# Design review: a minibinder against a bacterial DUF3842 family protein

Target sequence, DUF3842 family protein: MQLAVIDGMGGGLGAQLTEKLDGAIGDEVEIIALGTNAQATGRMLEAGADRGASRDNAIIHMSGRVDIIAGPLGIMIPNSMMGEISPAVAEAVAKSGAKKFILSIQQPHFELVGRKSNSLDELLDELTEEIAGYVEGESGESK

Starting binder sequence: HLSIDEQAEIVLEILKNEAYEDLKEPHKEEHGDDEELYNAIMEEAKAHTEGMRPNVKAFLKKLNQ

Predicted complex (target, then binder):
Amino acid sequence: MQLAVIDGMGGGLGAQLTEKLDGAIGDEVEIIALGTNAQATGRMLEAGADRGASRDNAIIHMSGRVDIIAGPLGIMIPNSMMGEISPAVAEAVAKSGAKKFILSIQQPHFELVGRKSNSLDELLDELTEEIAGYVEGESGESK
Amino acid sequence: HLSIDEQAEIVLEILKNEAYEDLKEPHKEEHGDDEELYNAIMEEAKAHTEGMRPNVKAFLKKLNQ
């Protein structure tokens, strides 16, 4: 089973998501870093991805082959990430048969006095748990 | 309940926040907590995201097909 983490720009979200996935998913799932640029790919590899490739053709090719795609919403929207997500990449991600888990950061990270707000770490934990649950179900565990 | 314009505003905000987070951690690792540079990064992400409105609306319309 192959899971692609797709990201661009500085790769900060992709790297954080990859780190949590590497800690939560068993070794039977290969984590593939697909960055729009080498810095983003390298950060995801450093965070625990098993293999990586960079730029449009790698993302388009691998998007048609992997079982799971995870990443920020921008990977599906043409010209997002300062233009690093080309229309061809966004289309390949959207048309992929892979199961898609998309991070949605609707509010800036902040802390409210006496009240816990949405935090990036909590959102990443929630997405990671959803992915881990999906992987377990696809592994044929049934009761 | 939400119009395409209202949905687009939500998506644009998400894209802005995600661009900021993608830039923030690498910047912090390389340069430390330079608030002025962080604000410049956020302003750049905001400016780019504002220009994305037609693309976001096209994306949302495609989801309704």
């Amino acid at each position: 089973m192959q899971l692609a983490v797709i990201d661009g720009m500085g790769g900060g979200l992709g790297a954080q998501l990859t780190e949590k996935l590497d800690g939560a998913i068993g070794d039977e799932v290969e984590i593939i870093a697909l960055g729009t640029n080498a810095q983003a790919t390298g950060r995801m590899l450093e965070a625990g991805a098993d293999r990586g490739a960079s730029r449009d053709n790698a993302i388009i090719h691998m998007s048609g082959r992997v079982d799971i795609i995870a990443g920020p919403l921008g990977i599906m929207i043409p010209n997002s990430m300062m233009g690093e997500i080309s229309p061809a990449v966004a289309e390949a991600v959207a048309k992929s048969g892979a199961k898609k888990f998309i991070l949605s950061i609707q509010q800036p990270h902040f802390e409210l006095v006496g009240r816990k707000s949405n935090s990036l770490d909590e959102l990443l934990d929630e997405l990671t748990e959803e992915i881990a649950g999906y992987v377990e179900g696809e592994s044929g565990e049934s009761k | 309940h939400l119009s395409i314009d209202e949905q687009a505003e939500i998506v644009l905000e998400i894209l802005k926040n995600e661009a900021y987070e993608d830039l923030k951690e690498p910047h912090k690792e390389e340069h430390g907590d330079d608030e002025e540079l962080y604000n410049a990064i956020m302003e750049e992400a905001k400016a780019h995201t504002e220009g994305m409105r037609p693309n976001v609306k096209a994306f949302l319309k495609k989801l309704n097909q």

All structures and binding outcomes described here came from computed models of the complex, not from measurements.

## 1. Position 48

Methionine in place of the binder's His48 gave a predicted loss. The histidine, on helix 2, had rested against the target's Met82 and hydrogen-bonded to its backbone, whereas the variant could not be placed reliably on the target. A methionine side chain cannot donate a hydrogen bond, which may explain the result. The starting design remained the parent sequence.

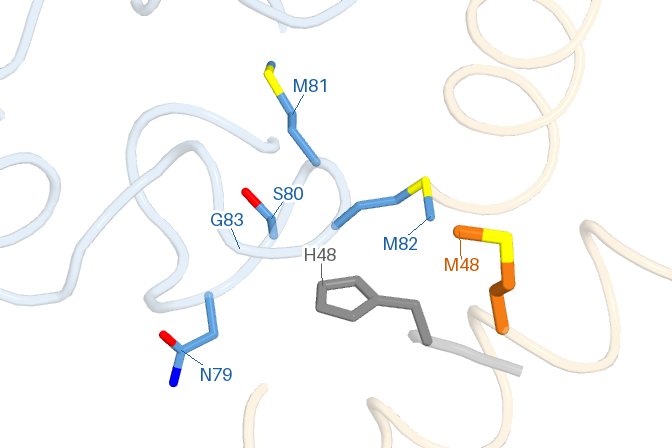
Methionine (orange) in place of the binder's His48 (gray), with target residues Asn79 to Gly83 in blue. Here and below, any dashes link polar atoms that lie close in one sampled model; only those that persist from model to model count as bonds in the text.

## 2. Positions 13 and 21

Valine in place of Glu13 and lysine in place of Glu21, both on the binder's helix 1, made a much poorer predicted binder. Glu13 had only grazed the target's Ile105 and Gln106, while Glu21 had lain against its Leu13 and Leu120. The pair removed one negative charge and reversed another, but with no dependable model of the complex, neither mutation could be singled out. Both were dropped.

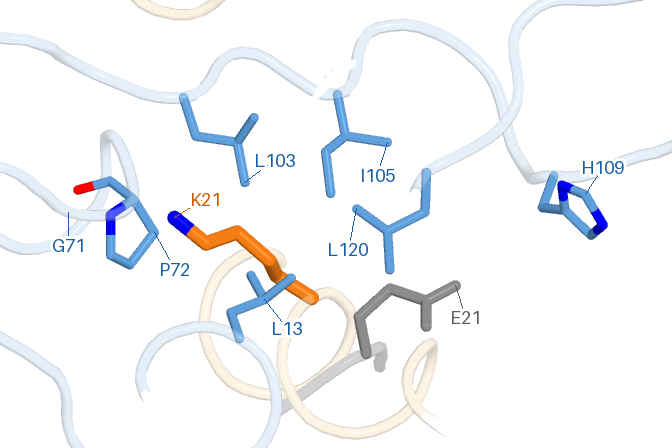
Lysine in place of the binder's Glu21, overlaid on the parent's pose near target Leu13, Ile105 and Leu120.

## 3. Position 52

Leucine in place of Met52, on the binder's helix 2, brought a predicted gain. Both side chains sat against the target's loop residues Asn79 and Ser80, so the less flexible leucine may simply have fitted that surface better. Elsewhere, the binder's Glu18 gained contact with target Leu73 and a hydrogen bond to the backbone of target Gly74. Leu52 entered the parent sequence.

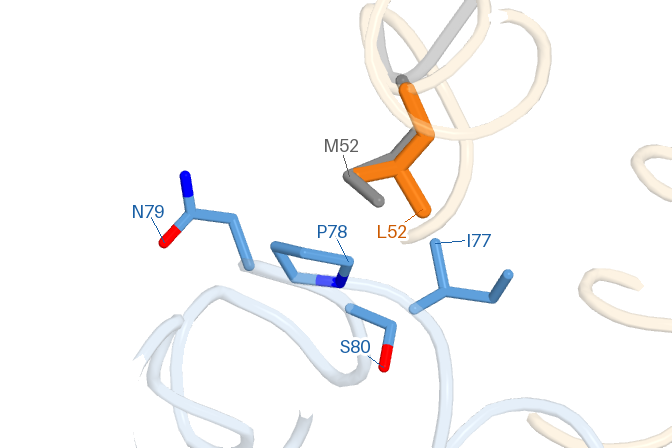
Leucine in place of the binder's Met52, beside target residues Ile77 to Ser80.

## 4. Position 13

With phenylalanine in place of the binder's Glu13, the predicted loss was large, and the mutation was discarded. Glu13 had no consistent target contact in the parent, and the variant had no trustworthy docked position, so the contacts did not explain the result.

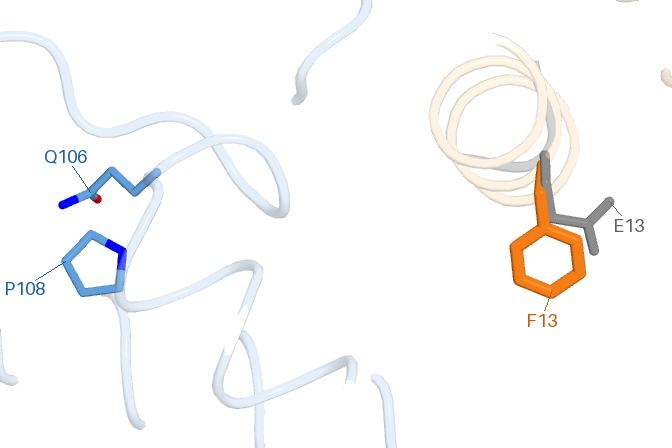
Phenylalanine in place of the binder's Glu13, near target Gln106 and Pro108.

## 5. Position 48

Tyrosine in place of the binder's His48 left predicted binding about level. In this parent, the histidine touched only the target's Met82. Tyrosine spread across target Ser80, Met81 and Met82 and hydrogen-bonded to that loop's backbone at Asn79, Met81 and Met82.

The binder also shifted, reaching the target's Pro108 and His109 while giving up contacts from its own Ala19 and Asp22 to target Met9, Gly10 and Gly12. These changes may have cancelled out. His48 was retained.

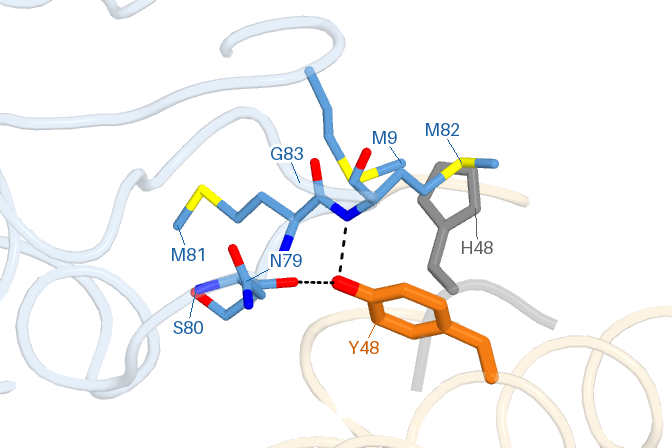
Tyrosine in place of the binder's His48, with target Met9 and Asn79 to Gly83.

## 6. Position 25

Glutamine in place of Glu25, on the binder's helix 1, made no appreciable difference to predicted binding. Glutamate had touched the target's Gly12 and Arg43, and glutamine kept only the Gly12 contact. The negative charge apparently contributed little in this parent sequence, which stayed unchanged.

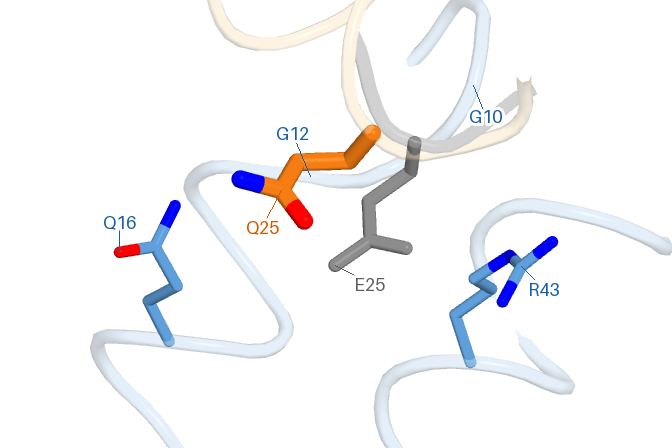
Glutamine in place of the binder's Glu25, near target Gly12, Gln16 and Arg43.

## 7. Positions 25 and 52

This round put aspartate in place of the binder's Glu25 and tyrosine in place of its Leu52, at a large predicted loss. It shortened the side chain facing target Gly12 and Arg43 and enlarged the one against target Asn79 and Ser80. No convincing complex emerged. Crowding at the loop was a possible cause, though the round did not separate the mutations, and neither was kept.

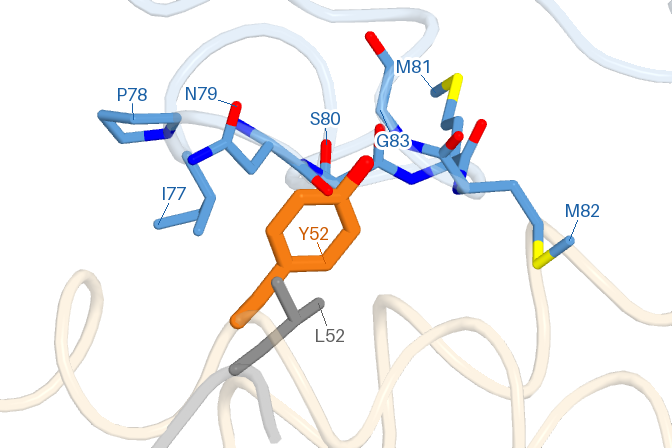
Tyrosine in place of the binder's Leu52, superimposed on the parent's pose beside target Ile77 to Gly83.

## 8. Positions 17 and 21

A design with phenylalanine in place of Asn17 and tyrosine in place of Glu21 was a poorer predicted binder and was set aside. Position 17 had no stable target contact before or after, and Tyr21 met the same target residues as the glutamate, Leu13 and Leu120. The aromatic rings thus found no new partners, while the binder's Pro26 lost contact with target Gly10.

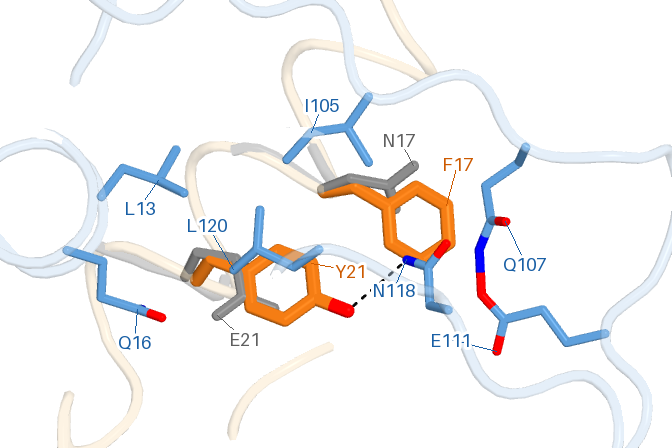
Phenylalanine and tyrosine in place of the binder's Asn17 and Glu21, respectively, near target Leu13, Ile105 and Leu120.

## 9. Positions 22 and 60

Glutamate in place of the binder's Asp22, together with valine in place of its Leu60, yielded a predicted gain. Like the aspartate, Glu22 lay against target Met9 and Leu13, close to the negative charge of target Asp7. It kept the hydrogen bond to the target backbone at Gly12 but lost those at Gly10 and Leu13. Position 60 made no lasting target contact in either form.

The binder's His48 picked up target Ser80, while its Ala19 and Pro26 lost target Met9 and Gly10, respectively. The contacts gave no clear reason for the gain, and both mutations joined the parent sequence.

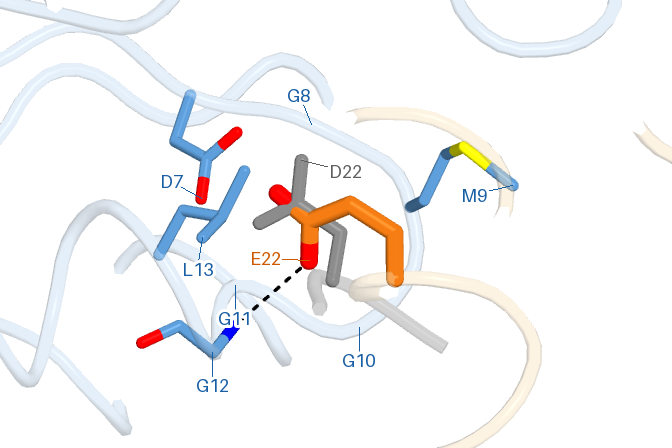
Glutamate in place of the binder's Asp22, beside target residues Asp7 to Leu13.

## 10. Positions 44 and 59

Aspartate in place of Glu44 and tryptophan in place of Phe59, both on the binder's helix 2, produced a large predicted loss. Glu44 had leaned on target Met82, and Phe59 had covered the target's hydrophobic Leu73, Met76 and Ile77. The shorter acid may have fallen short, or the larger ring may not have fitted, but the variant's placement was too uncertain to tell. Neither was carried forward.

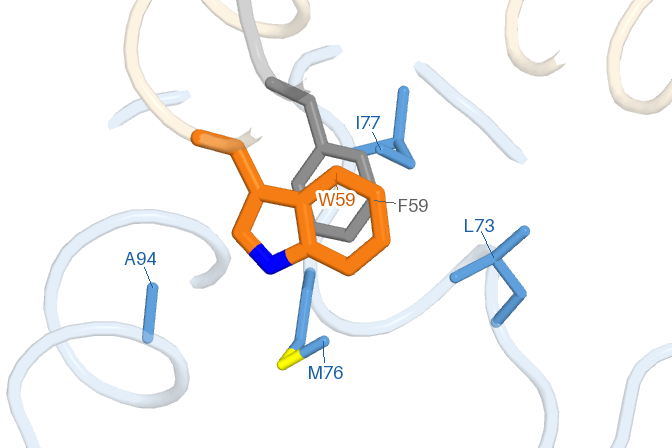
Tryptophan in place of the binder's Phe59, with target Leu73, Met76, Ile77 and Ala94.

## 11. Position 52

Serine in place of the binder's Leu52 made a far poorer predicted binder, with no well-defined position on the target. A small polar side chain probably could not supply the surface that leucine had presented to target Asn79 and Ser80. Leu52 stayed.

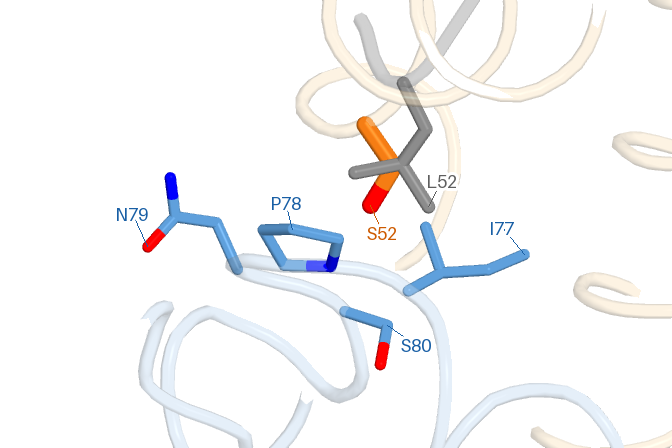
Serine in place of the binder's Leu52, next to target Ile77 to Ser80.

## 12. Position 48

Methionine in place of the binder's His48, now in the updated parent sequence, caused a large predicted loss. Here histidine had touched target Ser80 and Met82 and hydrogen-bonded to the target backbone at Met81 and Met82. As in round 1, methionine gave no reliable complex, suggesting that hydrophobic bulk alone did not satisfy this loop. The mutation was dropped.

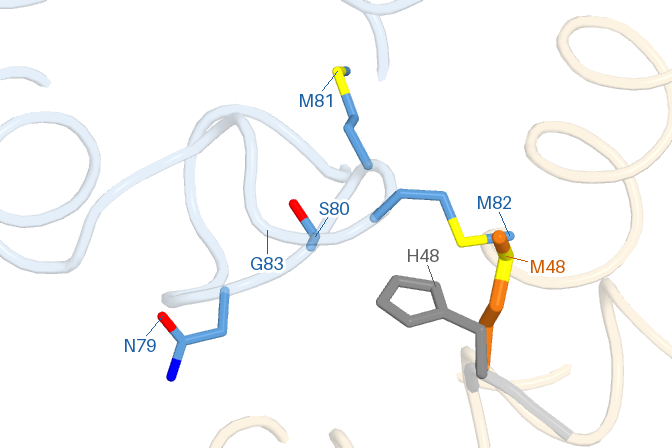
Methionine in place of the binder's His48, laid over the parent's pose beside target Asn79 to Gly83.

## 13. Position 48

Lysine in place of the binder's His48 resulted in a much poorer predicted binder and was not kept. The model was too uncertain to show what replaced histidine's contacts with target Ser80, Met81 and Met82. Lysine can donate hydrogen bonds, but it is flexible and charged. Since tyrosine had been tolerated, the loop seemed to prefer a flat ring bearing a polar group.

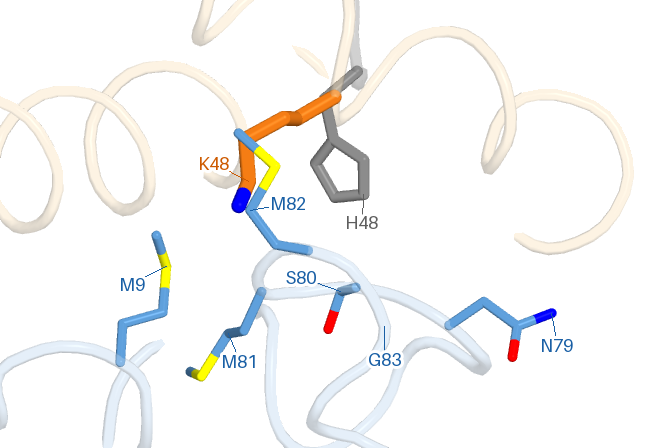
Lysine in place of the binder's His48, overlaid on the parent's pose with target Met9 and Asn79 to Gly83.

## 14. Position 22

Glutamine in place of the binder's Glu22 delivered a large predicted gain. It stayed against target Met9 and Leu13 but no longer held a negative charge near target Asp7. Relief of that repulsion was the likely cause, since the two side chains are almost the same size.

The gain came despite losing the hydrogen bond to target Gly12, along with packing of the binder's Val11 on target Leu73 and of its Glu18 on target Leu13 and Leu73. Gln22 became part of the parent sequence.

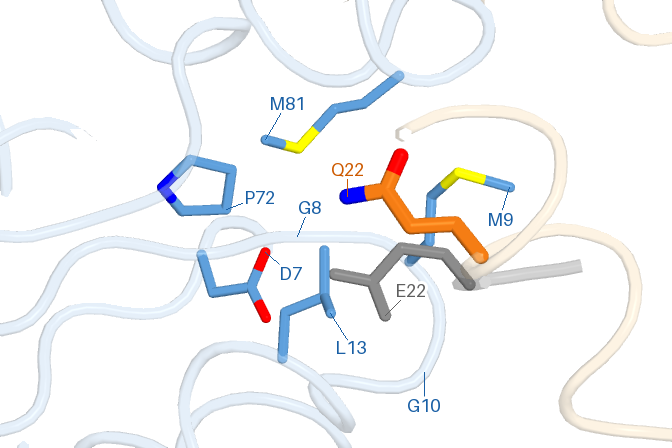
Glutamine in place of the binder's Glu22, near target Asp7, Met9 and Leu13.

## 15. Position 52

Tyrosine in place of the binder's Leu52, this time alone, led to a large predicted loss. It preserved the contacts with target Asn79 and Ser80 and added hydrogen bonds to the target backbone at Met81 and Met82. However, the binder's His48 lost its contact with target Ser80 and its own bond to target Met82. The tyrosine appeared to compete with histidine for the same loop, and leucine was retained.

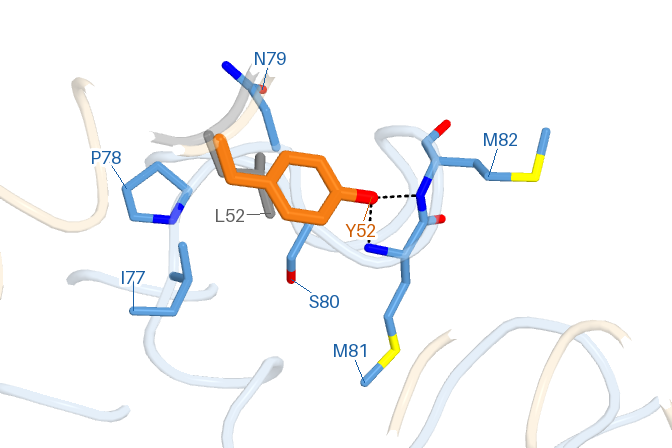
Tyrosine in place of the binder's Leu52, alongside target Ile77 to Met82.

## 16. Positions 21 and 22

With aspartate in place of Glu21 and phenylalanine in place of Gln22, the design was a far poorer predicted binder. The shorter Asp21 no longer reached target Leu120, and Phe22 kept target Met9 but exchanged target Leu13 for Met82.

The binder moved, separating its Asn17 from target Ile105 and its Leu23 from target Met9, although its Val11 and Phe59 gained target Leu73 and Ile105, respectively. The bulky ring may have forced the shift, but its effect was not isolated. Both mutations were discarded.

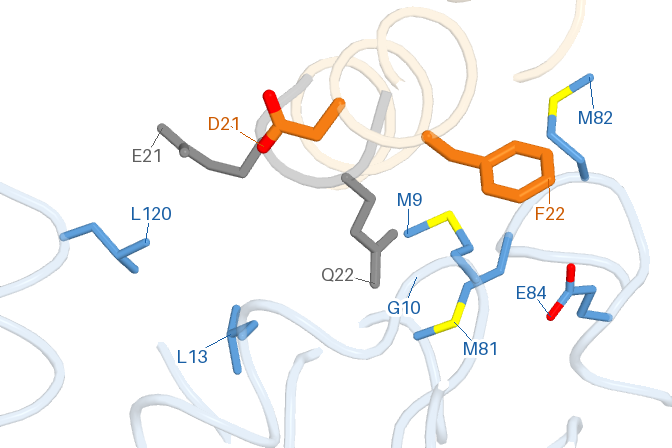
Aspartate and phenylalanine in place of the binder's Glu21 and Gln22, respectively, with target Met9, Leu13, Met82 and Leu120.

## 17. Positions 22 and 52

Combining asparagine in place of the binder's Gln22 with serine in place of its Leu52 gave a large predicted loss and no credible bound arrangement. The side chains facing target Met9 and Leu13 and target Asn79 and Ser80 were both shortened. Serine alone had done comparable harm in round 11, so little could be inferred about asparagine. The parent sequence stood.

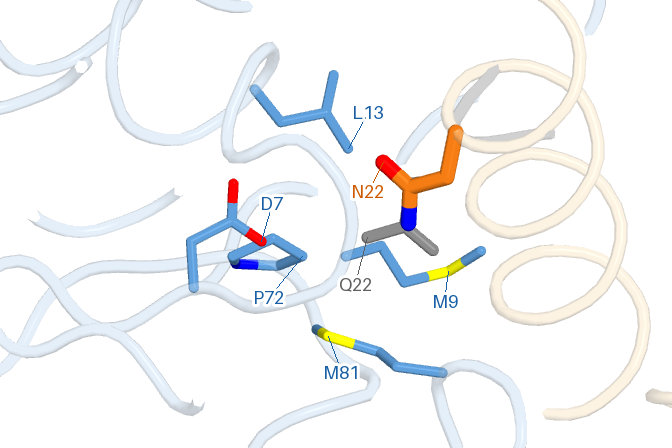
Asparagine in place of the binder's Gln22, superimposed on the parent's pose near target Asp7, Met9 and Leu13.

## 18. Positions 15 and 25

Valine in place of Leu15 and serine in place of Glu25, on the binder's helix 1, made a much poorer predicted binder. Valine still touched target Leu73 but fell short of target Ile77, and serine lost the salt bridge that Glu25 formed with target Arg43 in this parent. New contacts from the binder's Glu18 to target Leu73 and its Val56 to target Ile77 evidently did not compensate. Either shortening could have been responsible, and neither was adopted.

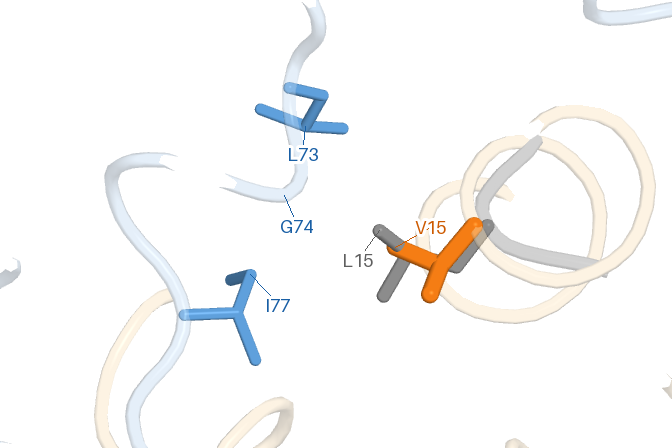
Valine in place of the binder's Leu15, beside target Leu73, Gly74 and Ile77.

## The resulting design

The highest-ranked variant was that of round 14, a far better predicted binder than the start. It carried glutamine in place of Asp22, leucine in place of Met52 and valine in place of Leu60.

Final binder sequence: HLSIDEQAEIVLEILKNEAYEQLKEPHKEEHGDDEELYNAIMEEAKAHTEGLRPNVKAFVKKLNQ

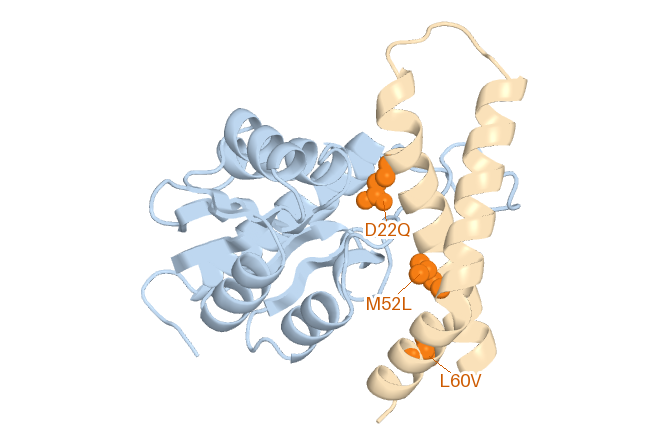
The whole final complex, with the target in pale blue, the binder in pale orange and side chains that differ from the start as orange spheres.

## What this target wants from a binder

On the binder's helix 1, the predictions favored a neutral glutamine at position 22, covering target Met9 and Leu13 without bringing an acid near target Asp7. In the final model, the binder's Ile14 and Leu15 provided hydrophobic contact around target Leu73, and its Leu23 met target Met9 and Met82. Its Asn17 and Glu18 hydrogen-bonded to the target backbone at Ile105 and at Leu73 and Gly74, respectively. Its Glu25 paired with target Arg43, although glutamine had served about as well in an earlier parent.

On helix 2, the predictions favored a hydrogen-bonding ring, histidine or tyrosine, at position 48 and a medium hydrophobic side chain, preferably leucine, at position 52, both facing the target loop from Asn79 to Met82. The binder's Asn55 bonded to the backbone of target Pro78, and its Phe59 covered target Met76 and Ile77.

The predictions argued against an acid at binder position 22, methionine or lysine at 48, serine or tyrosine at 52, and phenylalanine at 13. Mutations at 15, 17, 21, 44 and 59 appeared only in pairs that gave predicted losses, so their individual preferences remained unresolved.